The target is a bacterial GIY-YIG domain-containing protein.

Its sequence: MYFAYILYSQPFDKYYIGSTSNLQNRIDRHNNGGSRYTRPFRPWALVYSEKFKTGSEAAKREKEIKRYKGGNSFKQLLSGQSHPA

Our starting nanobody, numbered sequentially along the chain: EVQLVESGGGLVQPGGSLTLSCAASGFTVSDASMAWYRQAPGKKRELVAGIFNSGSTLYMDSVKGRFTISRDNAKNSVYLQMNSLRAEDTAVYYCARGPGRAILEAAFKHWGQGTLVTVSS

The predicted pose of the binder on its target:
Amino acid sequence: MYFAYILYSQPFDKYYIGSTSNLQNRIDRHNNGGSRYTRPFRPWALVYSEKFKTGSEAAKREKEIKRYKGGNSFKQLLSGQSHPA
Amino acid sequence: EVQLVESGGGLVQPGGSLTLSCAASGFTVSDASMAWYRQAPGKKRELVAGIFNSGSTLYMDSVKGRFTISRDNAKNSVYLQMNSLRAEDTAVYYCARGPGRAILEAAFKHWGQGTLVTVSS
């Protein structure tokens, strides 16, 4: 079981997009300072989770969400308007 | 019409337990993300626990190990089992329905009326 996920840093108004096979472990690592990229913007809260059967599917979804670049598609994803047609 | 009806709140001693229930109608709970929020007097409303449509759960740090969110799809209901209750758990607890893959307060469009939990000697 694999996940594409989005974290939100409320103090810095920043989002982080990733994928993992162990969602809780990855969130804990980000909040414990285990990643240089996310360390300065702690704390992070999980705000989006999407489950996949394979790591390849989750990684593909992660790249797709990153391509939204915080635009309208990204905002719709978080509001629940971005279901596959 | 979407409706969420909370029940199970009350007065309980420190160390006690309560089970909150949220009966949902107008939608299928397993298609939604569902969450319990709480608001104590003079405080901002805060996420307590959530469950995504996938079944993945999340909890605020202060309730981990003490609270359990669950859903019963046959009864179209969501529960919050609260154990080892403390005075700081005193609040109005709200059930909320979200878009399935997201748990973010701004994304929750439907809220219950709230049920009061008081933890006091």

Every structure and outcome here is a computer prediction, and none has been checked by experiment.

## Variant 1: Phe52Tyr

We take the starting nanobody as our working design and swap Phe52Tyr in CDR2. It underperforms in silico. Phe52 lies against the target's Leu46, Tyr48 and Ser49, and with tyrosine the binder can no longer be placed reliably. Perhaps this stretch of strand has no room for the extra hydroxyl.

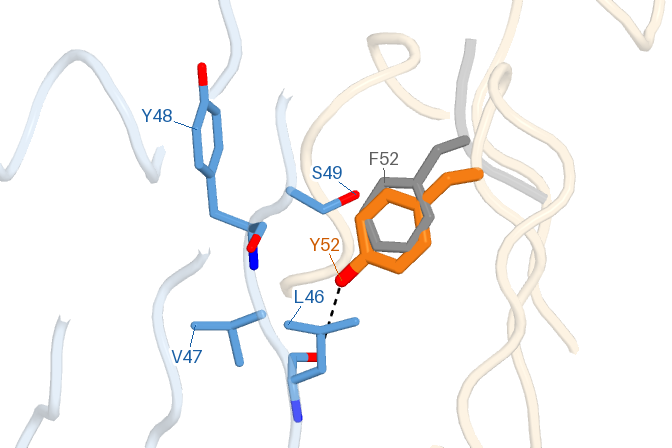
Phe52Tyr, with the old side chain gray, the new one orange, and target residues Leu46 through Ser49 blue. These views use one predicted model apiece and draw its polar contacts as dashes; the discussion ignores those that don't recur across predictions.

## Variant 2: Ser54Thr

In the same loop, Ser54Thr comes out behind in the prediction. Ser54 touches the target's Lys51 and hydrogen-bonds to it through the backbone. Threonine's added methyl may crowd that arrangement, but its pose is too uncertain to tell.

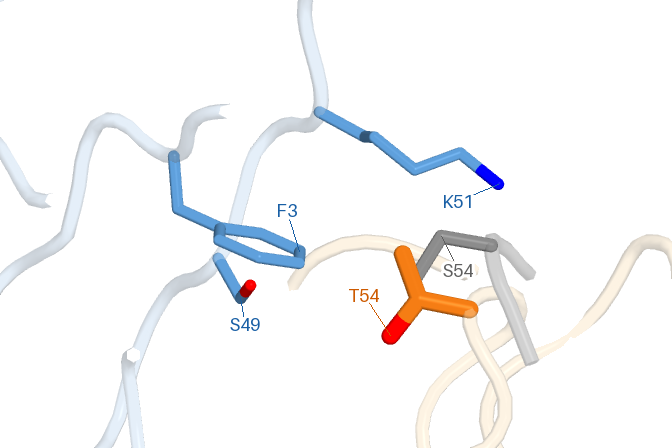
Ser54Thr beside the target's Phe3, Ser49 and Lys51.

## Variant 3: Ile103Leu

Over in CDR3, Ile103Leu underperforms the working design. Ile103 forms a backbone-to-backbone hydrogen bond with the target's Val47, while the variant has no dependable pose. Leucine offers the same backbone, so its different branching may affect how the loop sits.

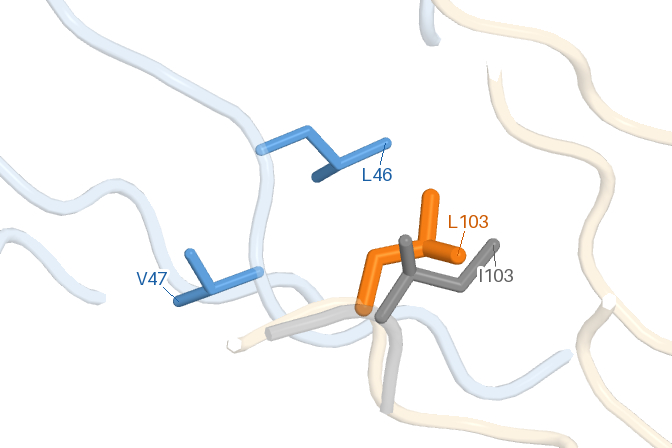
Ile103Leu near the target's Leu46 and Val47.

## Variant 4: Ile103Val and Ala107Arg

Pair Ile103Val with Ala107Arg, and the design falls behind in silico. Originally, Ile103 bonds to the target's Val47, and Ala107, also in CDR3, just grazes the target's Leu78 and Ser79. Now the placement is unclear. Either the shorter valine or the bulky, charged arginine could be responsible.

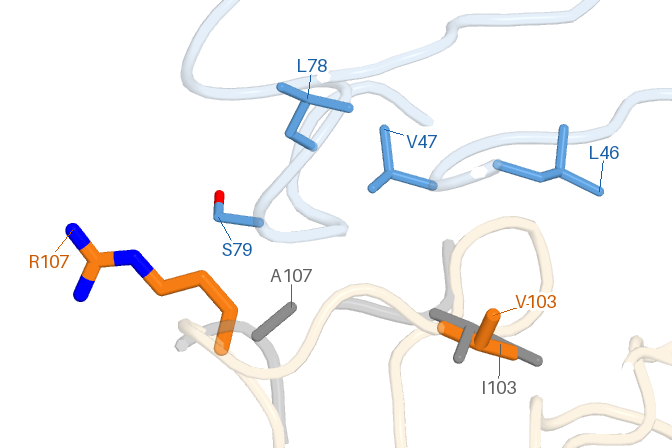
Ile103Val and Ala107Arg overlaid on the earlier pose, with target residues Leu46, Val47, Leu78 and Ser79.

## Variant 5: Phe52Tyr and Pro99Ile

Phe52Tyr together with Pro99Ile comes out behind. Phe52 normally covers the target's strand around Tyr48, and Pro99 in CDR3 rests on the target's Ser79 and Gly80. No trustworthy pose emerges for the pair. Since the tyrosine underperforms alone, we cannot say what losing proline's rigidity adds.

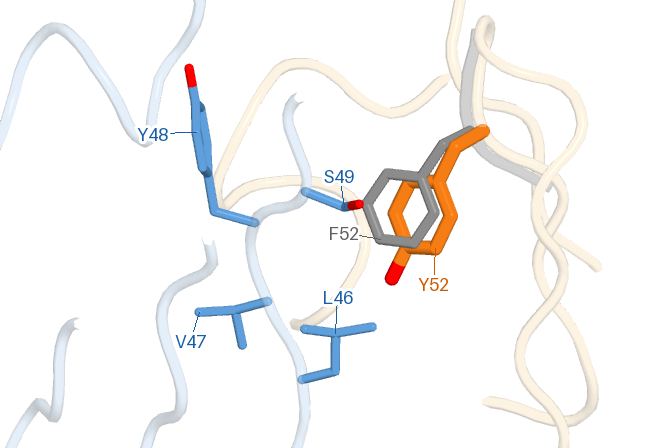
Phe52Tyr overlaid on the earlier pose, against target residues Leu46 through Ser49.

## Variant 6: Leu104Ser

With Leu104Ser in CDR3, the nanobody underperforms in silico. Leucine nestles against the target's Val47 and Leu78, whereas the serine variant finds no convincing placement. A small polar group is probably poor cover for those greasy side chains.

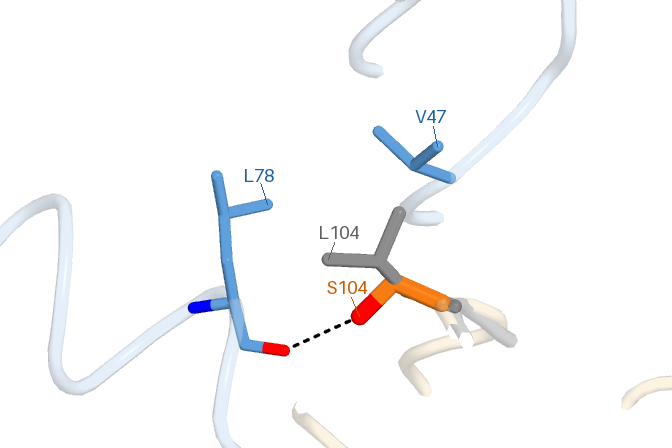
Leu104Ser facing the target's Val47 and Leu78.

## Variant 7: Phe52Leu

Back in CDR2, Phe52Leu comes out behind in the prediction. Without the ring against the target's Leu46, Tyr48 and Ser49, the pose becomes uncertain. Leucine is hydrophobic and tyrosine aromatic, yet both trail, suggesting that phenylalanine's particular shape matters.

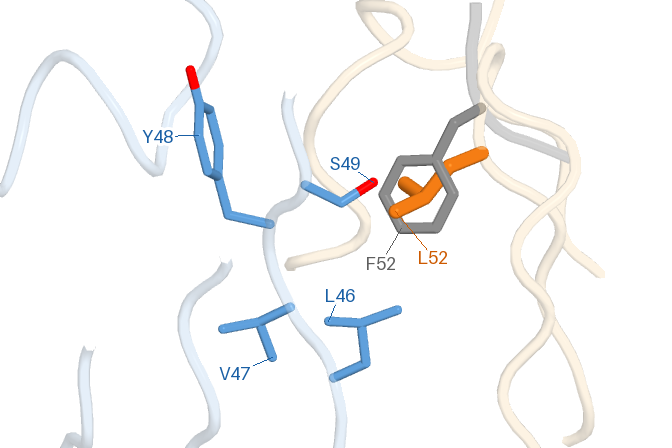
Phe52Leu alongside target residues Leu46 through Ser49.

## Variant 8: Ser54Tyr

What about Ser54Tyr? It underperforms in silico. Serine's contact with the target's Lys51 gives way to an unresolved interface, possibly because a large ring is hard to accommodate here.

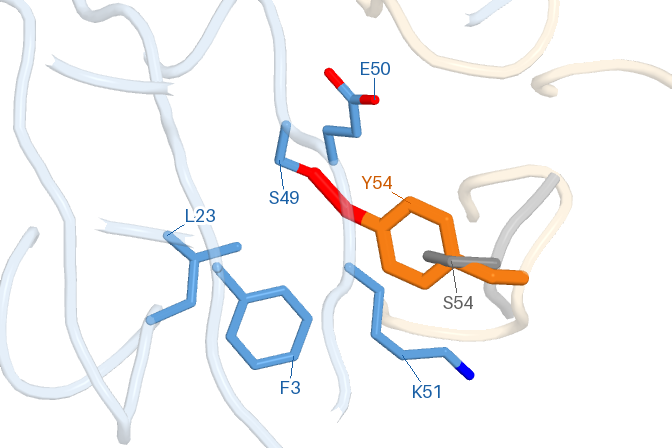
Ser54Tyr among the target's Phe3, Leu23, Ser49 and Lys51.

## Variant 9: Pro99Ser and Arg101Asn

Swapping Pro99Ser and Arg101Asn in CDR3 puts the variant behind. Pro99 meets the target's Ser79 and Gly80. Arg101 lies along the target's Tyr48 and Glu50, pairs backbones with Ser49 and forms a salt bridge to Glu50, though it sits near the target's positive Arg61.

The variant cannot be positioned with confidence. Losing the salt bridge or loosening the loop may outweigh any relief from repulsion. Our working design is still the starting sequence.

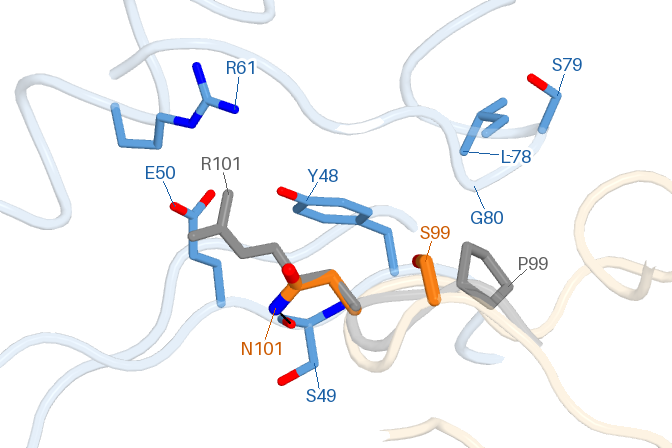
Pro99Ser and Arg101Asn with target residues including Tyr48, Glu50, Arg61, Ser79 and Gly80.

## Variant 10: Ser56Ile

Ser56Ile, in CDR2, outperforms the working design in silico. Serine only brushes the target's Phe3 and Ser49, while isoleucine settles against Phe3 and Leu23. The larger, nonpolar side chain seems to cover a hydrophobic patch that serine leaves mostly unused. We carry it forward.

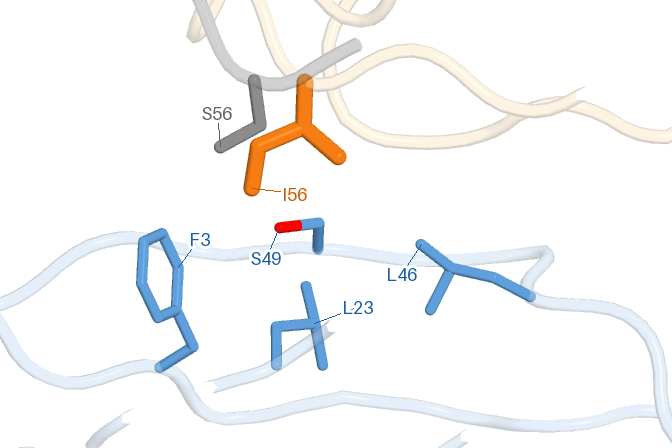
Ser56Ile beside the target's Phe3, Leu23, Leu46 and Ser49.

## Variant 11: Ser54Asp and Leu58His

Together, the CDR2 swaps Ser54Asp and Leu58His come out about level. Ser54 now only skims the target's Ser49 and Lys51; aspartate hydrogen-bonds to the former and leans on the latter. Histidine keeps leucine's contact with the target's Leu46 and adds Ala45, and the binder's Ala107 meets the target's Ser79. The cost of burying polar groups may offset these gains. The working design stays as it is.

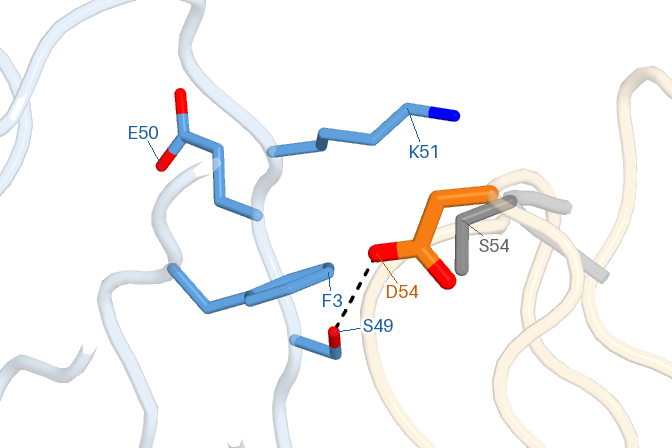
Ser54Asp near the target's Phe3, Ser49, Glu50 and Lys51.

## Variant 12: Leu58His and Ala102Ser

Combine Leu58His with Ala102Ser, and the variant comes out ahead in the prediction. His58 again spans the target's Ala45 and Leu46. In CDR3, Ser102 retains alanine's contact with the target's Leu78 and adds hydrogen bonds to the backbones of Val47 and Leu78. The binder's Ile103 and Ala107 also close in on the target's Val47 and Ser79, respectively.

A small hydroxyl plausibly suits those backbone groups, but neither swap is tested alone. Both join the working design.

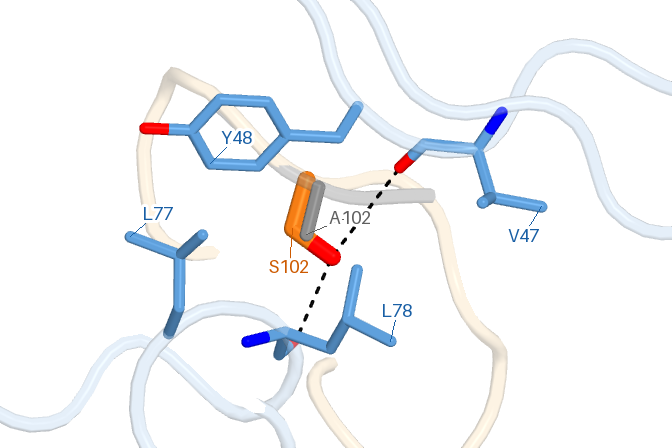
Ala102Ser with the target's Val47, Tyr48, Leu77 and Leu78.

## Variant 13: Ser54Asp and His58Phe

Ser54Asp with His58Phe outperforms in silico. Where serine simply touches the target's Lys51, aspartate adds a salt bridge. Phe58 keeps the target's Ala45 and Leu46 and reaches Ile27, a nonpolar setting that should suit its ring.

Elsewhere, the binder's Met60 gains the target's Pro43 and Ala45, its Leu104 gains the target's Tyr8, and its Arg101 is no longer near the target's Arg61. Charge pairing and hydrophobic coverage may both contribute, and we keep both swaps.

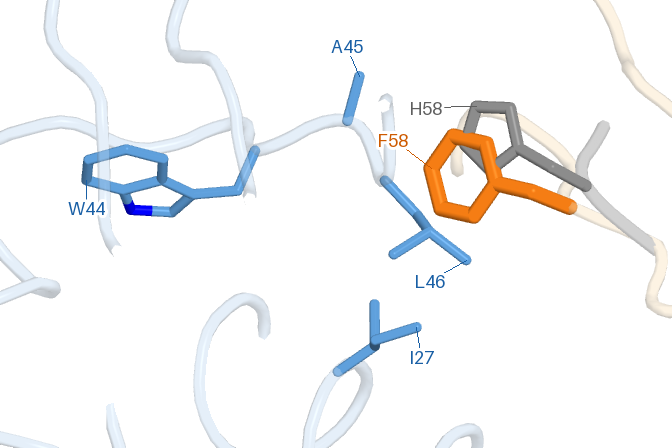
His58Phe among the target's Ile27, Trp44, Ala45 and Leu46.

## Variant 14: Ile56Tyr and Ile103Leu

Ile56Tyr plus Ile103Leu roughly ties with the working design. Tyr56 stays on the target's Leu23, trades Phe3 for Leu46, and hydrogen-bonds to the side chain and backbone of Gln24. Leu103 preserves the backbone bond to the target's Val47 but loses isoleucine's packing against Leu46 and Val47. Gains and losses may cancel, and neither swap is kept.

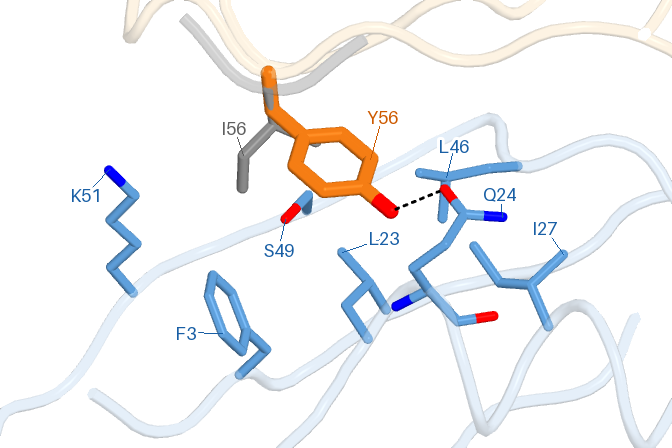
Ile56Tyr with target residues including Phe3, Leu23, Gln24 and Leu46.

## Variant 15: Asp54Phe

Asp54Phe comes out far behind in the prediction. The ring touches the target's Phe3, Ser49 and Lys51, but the salt bridge to Lys51 is gone. The binder's Ile56 also loses the target's Leu23, and its Met60 loses the target's Pro43. Lost charge and added bulk probably both hurt, so Asp54 stays.

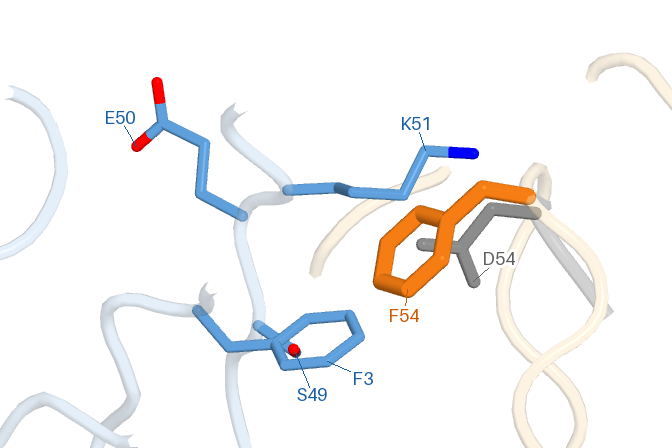
Asp54Phe beside the target's Phe3, Ser49, Glu50 and Lys51.

## Variant 16: Phe108Ile

With Phe108Ile in CDR3, the nanobody outperforms the working design in silico. Neither side chain makes lasting contact with the target, and the binder's Ile103 actually loses its packing against the target's Leu46. The contacts don't explain this result. The swap is carried forward.

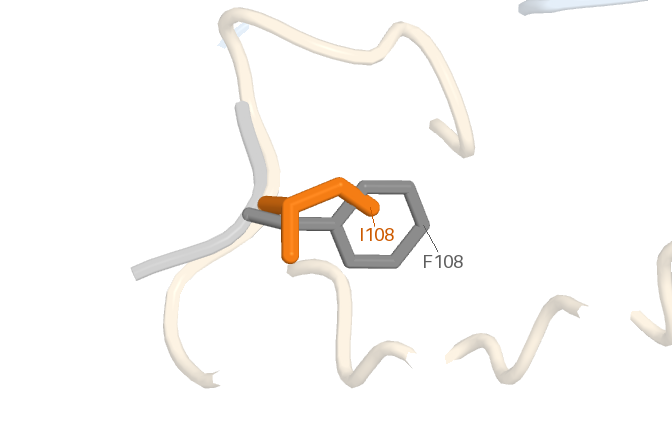
Phe108Ile, with no target residue close enough to draw.

## What this target wants

That gives us the best design overall, far ahead of the start in the prediction. It carries Ser54Asp, Ser56Ile, Leu58Phe, Ala102Ser and Phe108Ile.

Its sequence: EVQLVESGGGLVQPGGSLTLSCAASGFTVSDASMAWYRQAPGKKRELVAGIFNDGITFYMDSVKGRFTISRDNAKNSVYLQMNSLRAEDTAVYYCARGPGRSILEAAIKHWGQGTLVTVSS

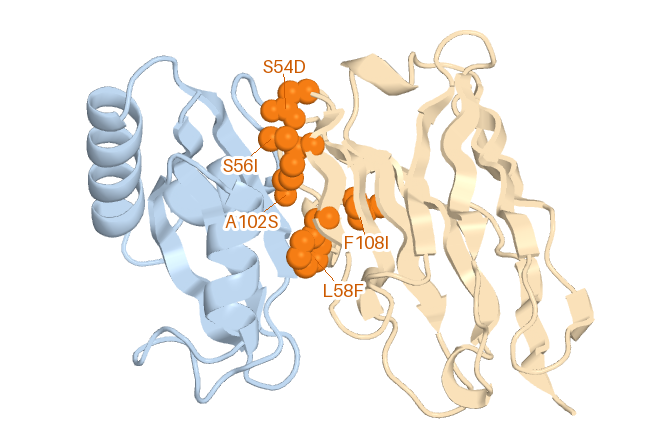
The whole final complex, with the target pale blue, the binder pale orange and side chains that differ from the start as orange spheres.

The confidently modelled interface centers on the target's strand from Ala45 to Lys51. In CDR2, the predictions favor phenylalanine at 52 over that strand, a sizeable side chain such as isoleucine at 56 toward the target's Phe3 and Leu23, and phenylalanine at 58 combined with aspartate at 54. That aspartate still touches the target's Lys51 in the final model, although the salt bridge does not persist.

In CDR3, they favor keeping Pro99, Arg101 opposite the target's Glu50, and Ile103 paired with the target's Val47. Ser102 supplies a small hydrogen-bonding group, and Leu104 covers the target's Tyr8, Tyr15, Val47 and Leu78. From the framework, Met60 meets the target's Pro43 and Ala45, Lys64 pairs with the target's Asp28, and Arg45 bonds to the target's Gln10, though no swap tests these positions.

As for what to avoid in the binder, the predictions argue against tyrosine or leucine at 52, threonine or an aromatic ring at 54, leucine as a lone swap at 103, and serine at 104. They favor closely fitted nonpolar side chains, with polar groups placed where the target offers a partner.